# A minibinder against a Dendrothele bispora Orf172 domain protein

The target is the bacteriophage T5 Orf172 DNA-binding domain-containing protein from Dendrothele bispora.

Target sequence: MDSSDGYIYILSSPSSHVKKIGFTQRKVTVRLKEWRKSCPSMDYKLQSWLMCRQVKKTERLAHRIFAKKRLARHTCIDCKKHHRELFLLPITNDACLSVILWANLLALSL

Starting binder sequence: MKKLTKKQKEELKEIFKELKKLWEEFEKYLYETFGFEIGDWDEFEEILNELEEDDPEEFKKKLKKLIPYIRKYLKKIKGKKSFKKNN

Here is the predicted structure of the unmutated complex.
């Protein structure tokens, strides 16, 4: 077991192409419940997740790949924090996971 | 990676050629299917050049494990699209 392992997850808000891409080293369902509690207006749904090595680095690289699709500064109506992990991604979940696999490849190459 | 043999250098070159080919295929797929522009390989190659490590055999092993998954996943998403188009 490597302490750098974890899960990359994809959350969506209903009726939009907006996806949240984050990571957790706990169960993904626990992290989802936290997001639904802190930001109920978003009504986040879990779209997919992938177990990854070097999960923090993998997430950072995935965010870099999607950087041009990041939503401009977004302040959450519920928690009042700026969310920087939101992306406009009108692509399938499998295509998103493919990007995450590429990010994992780069993270492990480093 | 300061002490790469000639053979090790050639093996890594071939692996990077395959990665680049797969990335460009993925990039083309996303553009043709969704009109979606993903970053190019040059951005990732720059990262690789900055962060190379000294253990070339461990590096090679990790790459060899991931390439088949990337290949399989690329075929999977292309196959699903072809099925939908023939509806």
């Amino acid at each position: 077991m490597d302490s750098s392992d974890g899960y990359i997850y994809i959350l969506s808000s209903p009726s939009s192409h907006v996806k949240k891409i984050g990571f957790t080293q706990r169960k993904v369902t626990v992290r989802l419940k936290e997001w639904r509690k802190s930001c109920p207006s978003m009504d986040y749904k879990l779209q997919s997740w992938l177990m990854c090595r070097q999960v923090k680095k993998t997430e950072r690289l995935a965010h870099r790949i999607f950087a041009k699709k990041r939503l401009a500064r977004h302040t959450c109506i519920d928690c009042k924090k700026h969310h920087r992990e939101l992306f406009l991604l009108p692509i399938t979940n499998d295509a998103c996971l493919s990007v995450i696999l590429w990010a994992n490849l780069l993270a492990l190459s480093l | 990676m300061k002490k790469l043999t000639k053979k090790q250098k050639e093996e890594l070159k071939e692996i990077f050629k395959e990665l680049k080919k797969l990335w460009e295929e993925f990039e083309k797929y996303l553009y043709e299917t969704f009109g979606f522009e993903i970053g190019d390989w040059d951005e990732f190659e720059e990262i690789l050049n900055e962060l190379e490590e000294d253990d070339p055999e461990e590096f090679k092993k990790k790459l060899k494990k991931l390439i088949p998954y990337i290949r399989k996943y690329l075929k999977k998403i292309k196959g699903k699209k072809s099925f939908k188009k023939n509806n």

Every structure and every effect on binding described here is a computed prediction, not a measurement.

## Around the target's Trp102 and Leu105

We begin in the binder's first helix, with alanine in place of Leu19, which rests on the target's Trp102 and Leu105. The variant is predicted to bind far worse, and the starting design remains the parent sequence. No reliable bound arrangement emerges. Presumably a methyl group is too small to fill the leucine's space, whether against the target or among the binder's own helices.

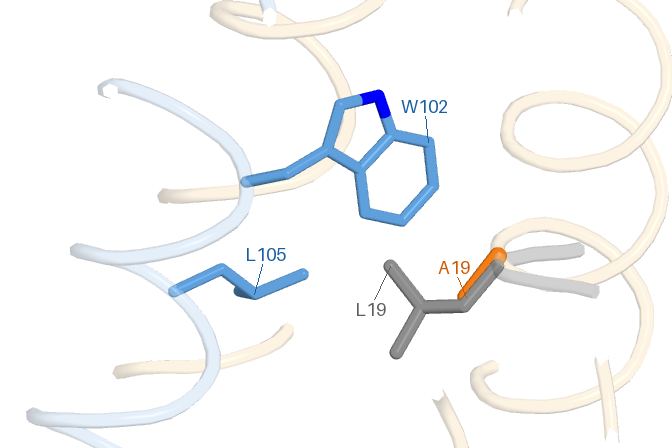
Alanine (orange) in place of binder Leu19 (gray), overlaid on the parent's pose, with target Trp102 and Leu105 in blue. Each close-up shows one of several predicted models, with close polar atoms joined by dashes; the discussion ignores those that don't recur across predictions.

The next step puts tyrosine in place of Glu53, a binder loop residue touching target Leu110, and threonine in place of Ile70, which meets target Trp102 and Leu105 from the third helix. The change hurts predicted binding badly and is dropped. The binder cannot be placed with confidence. A hydroxyl may be unwelcome on that hydrophobic patch, but either mutation could be responsible.

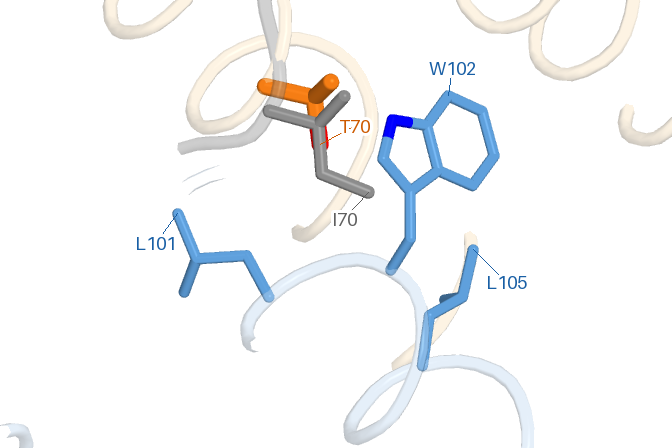
Threonine in place of binder Ile70, overlaid on the parent's pose beside target Leu101, Trp102 and Leu105.

Further along the binder's third helix comes phenylalanine in place of Tyr73, whose ring lies on target Leu97, Ser98 and Leu101. What this does to modelled binding is strengthen it, and the variant becomes the parent sequence. The binder shifts, and the ring leaves target Leu97 to reach Trp102 and Leu105. Binder Leu74 also finds target Trp102, and binder Glu37 gains a backbone hydrogen bond with target Lys69. With no hydroxyl to keep solvated, the ring can probably settle further into the nonpolar surface.

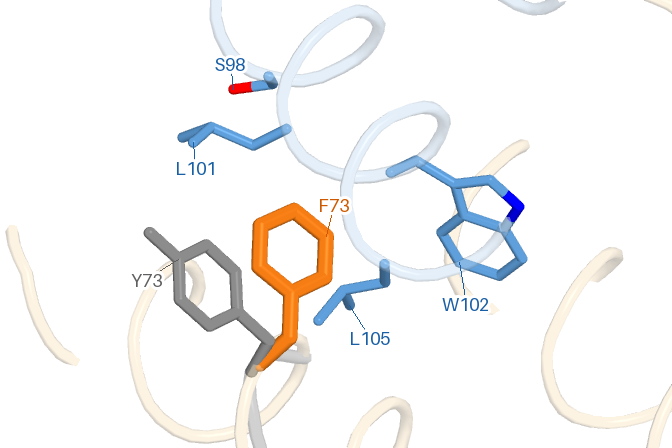
Phenylalanine in place of binder Tyr73, with the earlier binder overlaid on the variant's pose, beside target Ser98, Leu101, Trp102 and Leu105.

## The Ile65 side of the target and the Trp102 patch

In the binder's second helix, tyrosine goes in place of Ile47, which sits against target Arg64 and Ile65. The result is expected to be a much looser binder than the parent sequence and is set aside. There is no trustworthy pose to inspect, though I suspect the long phenol ring overfills a site suited to a compact side chain.

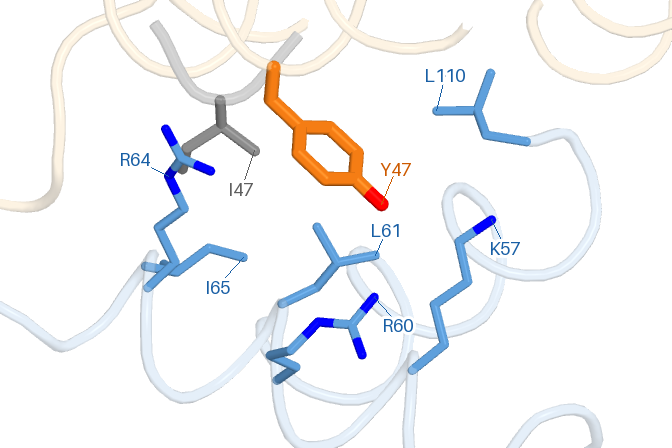
Tyrosine in place of binder Ile47, with target residues including Leu61, Arg64 and Ile65.

Now the binder takes tryptophan in place of Phe36 and leucine in place of Phe44. The former, in a loop, nestles among target Phe66, Lys69, Leu89 and Ile91; the latter, in the second helix, touches target Trp102 and Leu106. The computed verdict is strongly destabilizing for binding, so both phenylalanines stay. The docking becomes uncertain. One site may be crowded and the other underfilled, but we cannot separate the two.

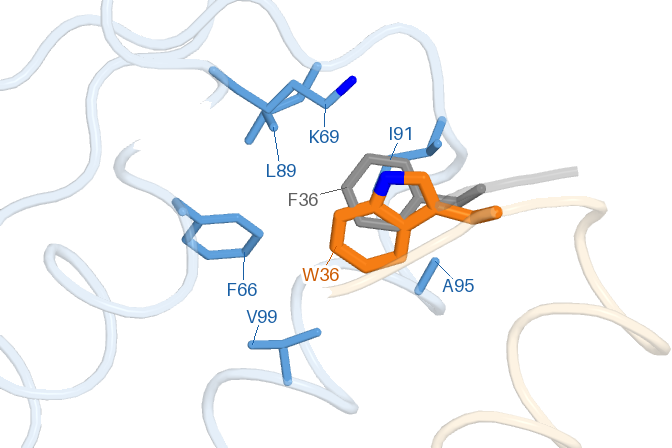
Tryptophan in place of binder Phe36, with target residues including Phe66, Lys69, Leu89 and Ile91.

Back in the third helix, valine is tried in place of binder Leu74, a neighbor of target Trp102. Predicted association is on par with the parent sequence, which is retained. Valine only grazes the indole, and binder Phe73 loses target Leu105, while binder Phe34 trades target Asp94 for Ile91 and Thr92. The leucine's full reach seems dispensable.

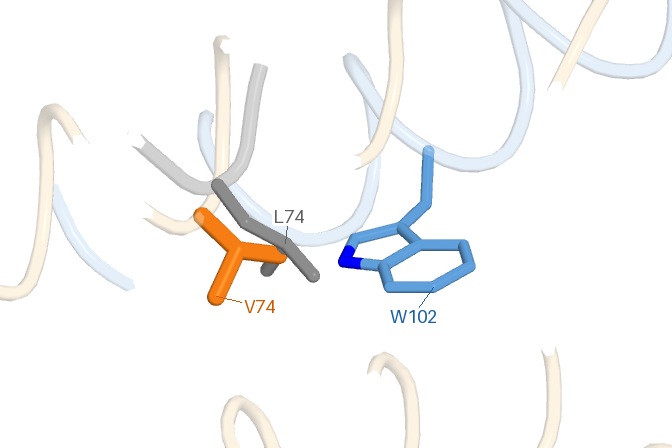
Valine in place of binder Leu74, beside target Trp102.

The following step combines threonine in place of Ile38, a binder loop residue on target Ile65 and Val99, with tyrosine in place of binder Phe73, which covers target Ser98, Leu101, Trp102 and Leu105. This variant is modelled to bind far worse and is discarded. It finds no convincing position on the target. Restoring tyrosine undoes an earlier gain, and a polar threonine between two aliphatic partners may add to the cost.

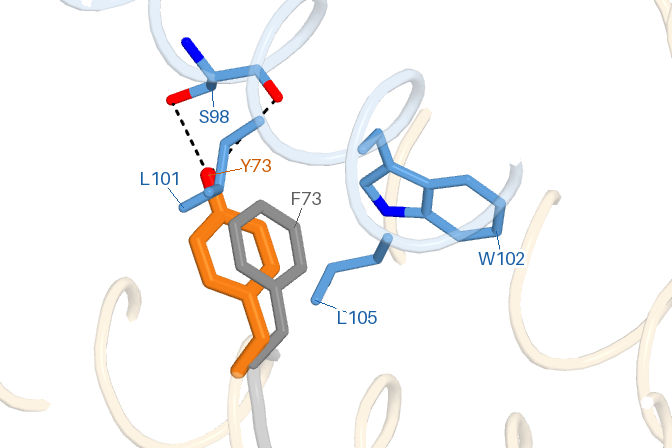
Tyrosine in place of binder Phe73, with target Ser98, Leu101, Trp102 and Leu105.

Next the binder carries methionine in place of Phe26 and isoleucine in place of Phe44. Phe26 reaches from the first helix to target Ser98, Val99 and Trp102, and binder Phe44 lies on target Trp102 and Leu106. The change severely hurts computed binding and is not kept. Again the complex is ill defined. The indole may need aromatic neighbors, although neither ring has been replaced on its own.

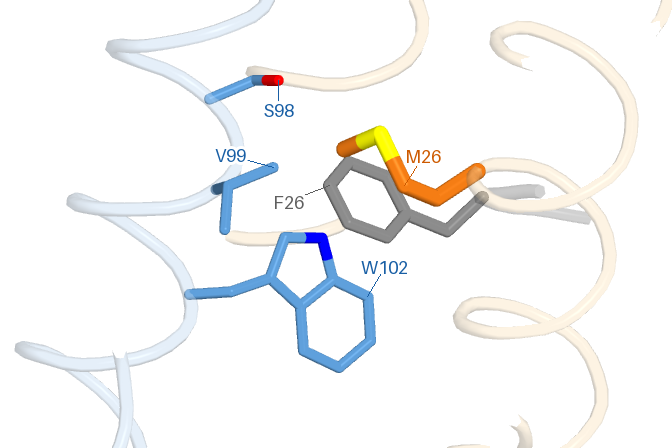
Methionine in place of binder Phe26, with target Ser98, Val99 and Trp102.

Then comes leucine in place of Glu50, which forms a salt bridge from the binder's second helix to target Arg64. The predicted effect is to weaken binding greatly, so glutamate stays. No dependable pose results. Leucine cannot pair with a guanidinium group, and the charge pair plausibly helps hold this helix in register.

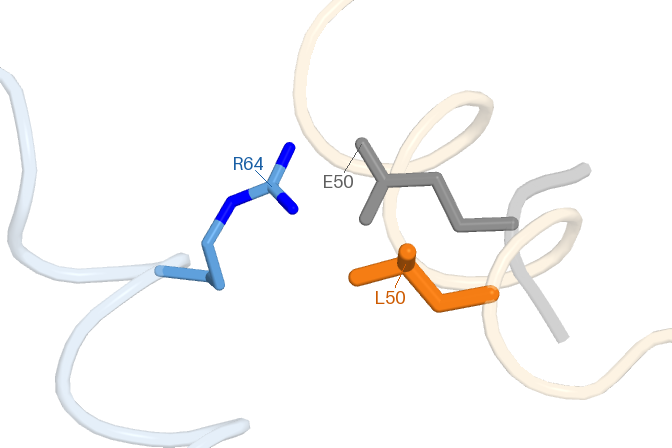
Leucine in place of binder Glu50, beside target Arg64.

Returning to the binder's loop, we have glycine in place of Phe36, the ring surrounded by target Phe66, Lys69, Leu89 and Ile91. This gives a far looser binder in the prediction, and the parent sequence stands. Glycine scarcely reaches target Ile91, binder Glu37 loses its hydrogen bond, and binder Ile38 comes off target Ile65. New contacts, including a salt bridge from binder Asp40 to target Lys68, evidently do not compensate. I read the phenyl ring as the anchor of this loop.

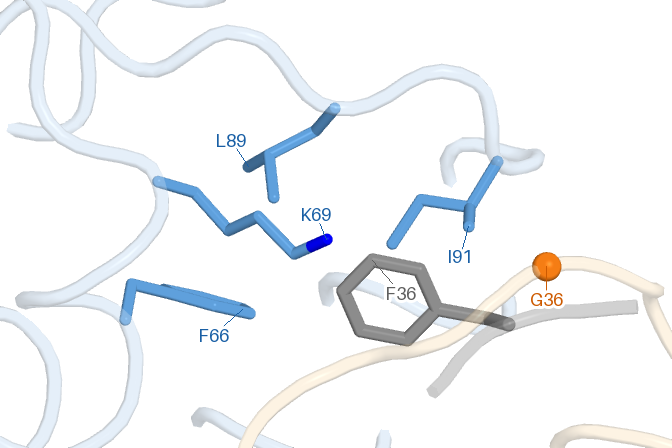
Glycine in place of binder Phe36, with target Phe66, Lys69, Leu89 and Ile91.

## The target's C-terminal end and the binder's loops

In the binder's third helix, isoleucine goes in place of Leu66, which touches target Leu105 and Ser109. The mutation is computed to be strongly destabilizing for binding and is rejected. Isoleucine keeps target Ser109 but misses Leu105, and binder Leu74 slips off target Trp102. The two side chains are isomers, so shape is the likely issue: branching nearer the backbone puts the bulk elsewhere.

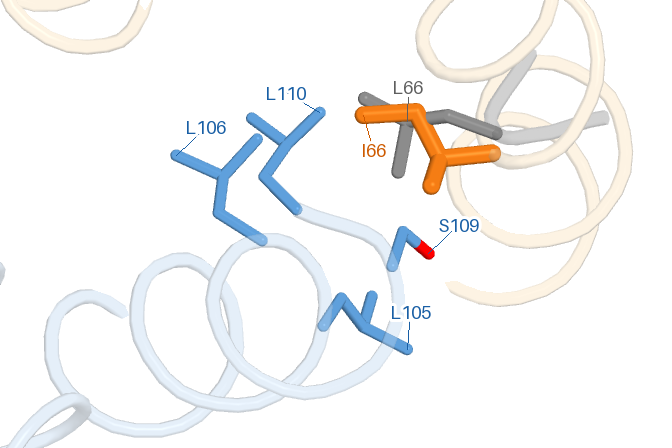
Isoleucine in place of binder Leu66, with target Leu105, Leu106, Ser109 and Leu110.

The next step puts alanine in place of Glu25 in the binder's first helix and proline in place of Gly39 in the following loop. Neither original residue has a consistent target partner. Modelled association is favored over the parent sequence, and both mutations are carried forward. Proline lands on target Ile65, while binder Ala25 stays clear of the target. The pose moves, bringing binder Leu19 and Leu22 onto target Trp102 and giving up the hydrogen bond from binder Glu37. Proline may stiffen the loop while adding nonpolar surface, and alanine may steady the helix; neither can be credited alone.

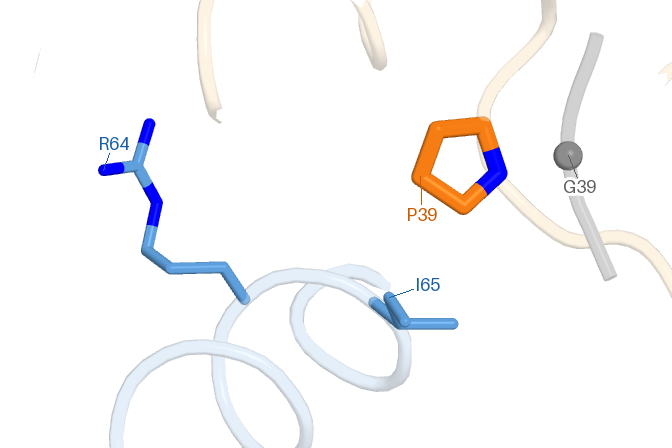
Proline in place of binder Gly39, with target Arg64 and Ile65.

In the binder's other loop, leucine is tried in place of Glu53, which by now forms a salt bridge with target Lys57. The variant is predicted to bind worse and is left behind. Leucine lies against target Leu110 instead, and that hydrophobic contact apparently does not repay the lost charge pair.

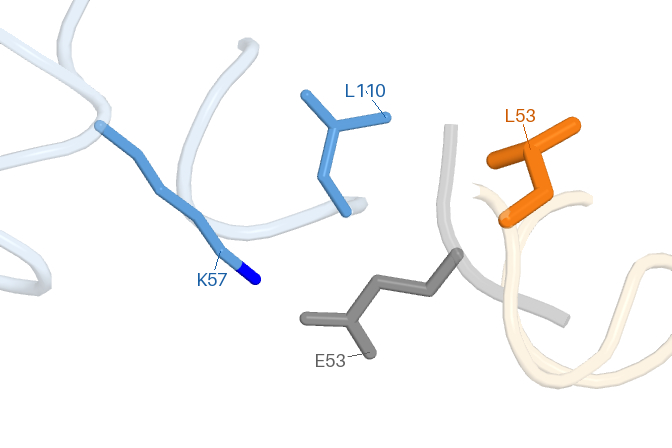
Leucine in place of binder Glu53, with target Lys57 and Leu110.

Early in the binder's third helix comes tyrosine in place of Phe59, which rests on target Ser109 and Leu110. The change hurts modelled binding greatly, so phenylalanine remains. Tyrosine holds target Leu110 but loses Ser109. The hydroxyl may be hard to accommodate, though so small a change in contacts does not explain so large a drop.

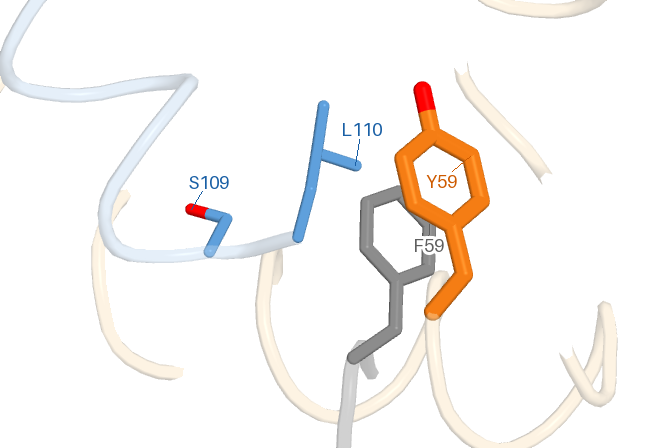
Tyrosine in place of binder Phe59, with target Ser109 and Leu110.

## Along the target's Trp102 helix and its margins

Now leucine goes in place of binder Ile70, whose partner in the current parent sequence is target Trp102. The expected effect is to strengthen binding, and this becomes the parent sequence. Leucine spans target Trp102 and Leu105. As the binder resettles, its Phe44 gains target Trp102, its Lys62 gains target Leu110 and its Phe34 gains target Asp94, while its Leu19 and Leu22 draw back. As at binder position 66, leucine reaches target Leu105 where isoleucine falls short, probably because it branches further out. It is also the better helix former.

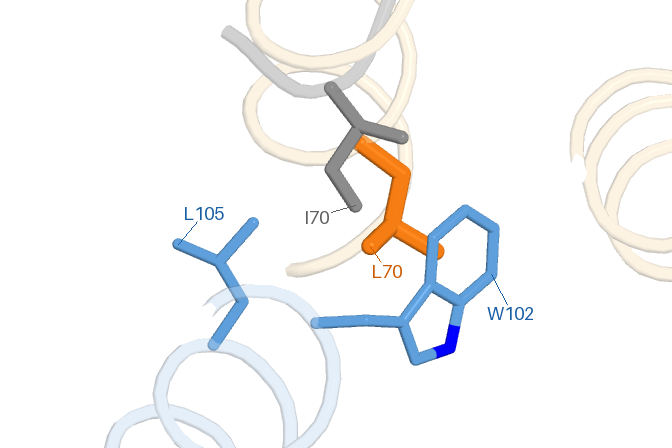
Leucine in place of binder Ile70, with target Trp102 and Leu105.

The binder then receives tyrosine in place of Phe34 and arginine in place of Lys62. The phenylalanine, at the end of the first helix, touches target Thr92, Asp94 and Ala95; the lysine, in the third, touches target Leu110. The result is predicted to be about as tight a binder as the parent sequence and is not adopted. Tyrosine keeps the same partners, suggesting room for its hydroxyl. Arginine adds target Ser109 and a hydrogen bond to the backbone of target Leu110, with no evident net benefit.

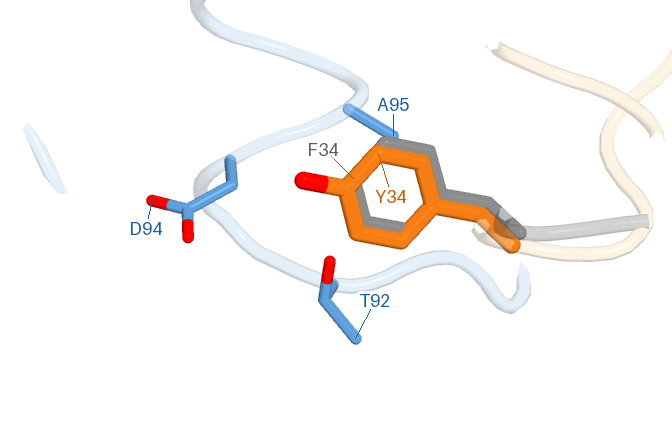
Tyrosine in place of binder Phe34, with target Thr92, Asp94 and Ala95.

Another step pairs phenylalanine in place of binder Leu22, which just brushes target Trp102 from the first helix, with asparagine in place of binder Leu74, which leans on the same indole. The computed verdict is heavily destabilizing for binding, and neither is kept. The new ring does reach target Trp102, but asparagine makes no lasting contact, and binder Leu70 and Phe73 both lose target Leu105. Since valine was tolerated at position 74, asparagine's polarity or poor helix propensity may be the trouble, or the larger ring may pry the third helix away.

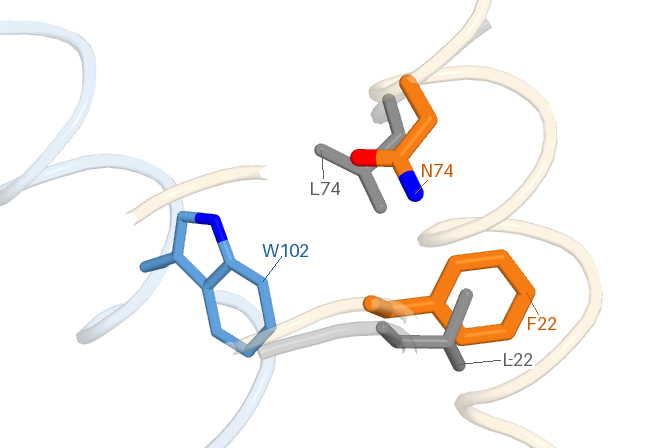
Phenylalanine in place of binder Leu22 and asparagine in place of binder Leu74, with target Trp102.

Lysine in place of Glu58 reverses a charge in the binder's third helix, at a position with no regular target contact. Predicted association is level with the parent sequence, which stays as it is. Lysine finds no partner either, so this side chain probably faces solvent.

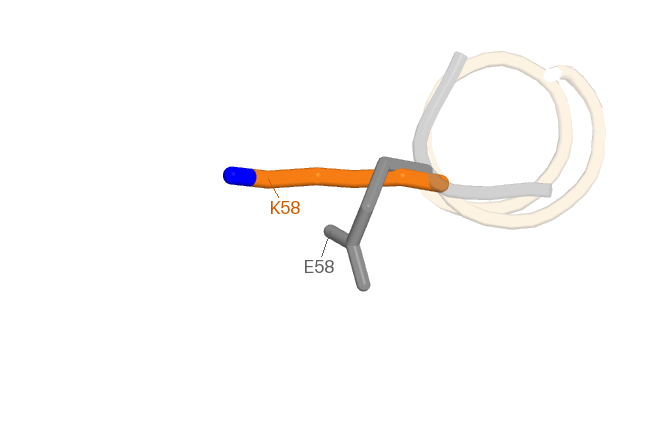
Lysine in place of binder Glu58, with no target residue near enough to show.

In the binder's first and second helices, tyrosine goes in place of Trp23 and isoleucine in place of Leu48. The tryptophan bridges target Ile65 and Trp102, while the leucine skims target Leu106 and Leu110. The variant is modelled to bind about as well, and the parent sequence is retained. Tyrosine keeps target Trp102 but not Ile65, and isoleucine sits more firmly on target Leu106. Both mutations may be harmless, or a loss and a gain may cancel.

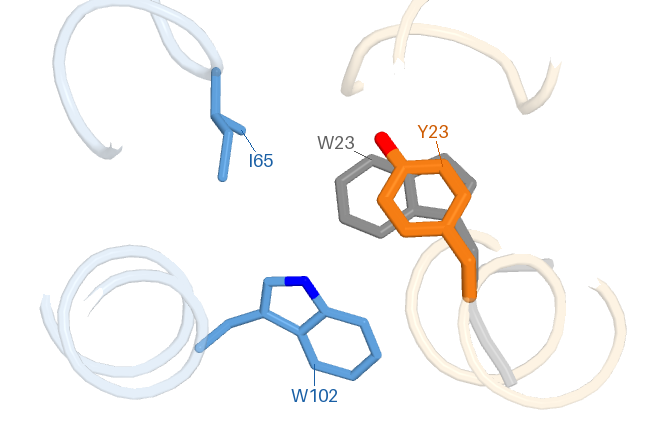
Tyrosine in place of binder Trp23, with target Ile65 and Trp102.

## The whole interface

The best design has alanine in place of Glu25, proline in place of Gly39, leucine in place of Ile70 and phenylalanine in place of Tyr73. It is predicted to bind far better than the start, with a confidently modelled interface.

Final binder sequence: MKKLTKKQKEELKEIFKELKKLWEAFEKYLYETFGFEIPDWDEFEEILNELEEDDPEEFKKKLKKLIPYLRKFLKKIKGKKSFKKNN

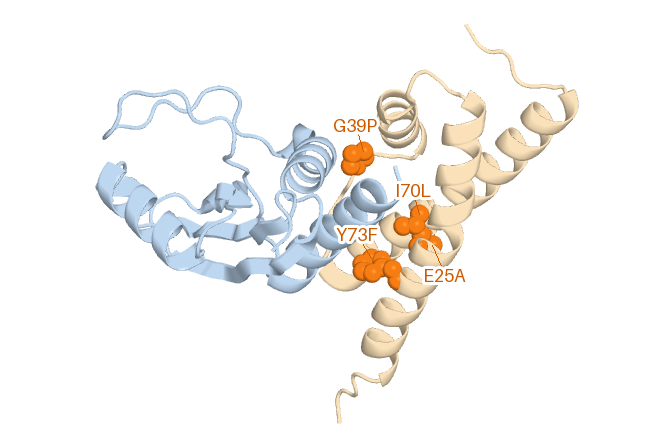
The final complex, with the target pale blue, the binder pale orange and the side chains that differ from the start as orange spheres.

The predictions favor a closely fitted hydrophobic face around the target's Trp102 and Leu105. On the binder, that means leucine over isoleucine at 66 and 70, and phenylalanine over tyrosine at 73, as also at 59 near the target's C-terminus. Binder Trp23, Phe26, Phe44 and Leu74 complete the packing around the indole, though the case for phenylalanine at 26 and 44 rests on paired mutations.

On the target's Ile65 side, the favored binder anchors its loop with Phe36, keeps Ile38 and Ile47 compact and nonpolar, and carries Pro39, which was tested only alongside Ala25. Its glutamates meet the target's basic residues: binder Glu50 pairs with target Arg64 and binder Glu43 with target Lys68, and glutamate is also preferred to leucine at binder position 53.

There appears to be latitude for tyrosine at binder positions 23 and 34, isoleucine at 48, lysine at 58, arginine at 62 and valine at 74. The predictions argue against removing the ring at 36, adding a bulky one at 47, trading salt bridges for hydrophobic side chains and, less certainly, putting polar residues at 38, 70 or 74.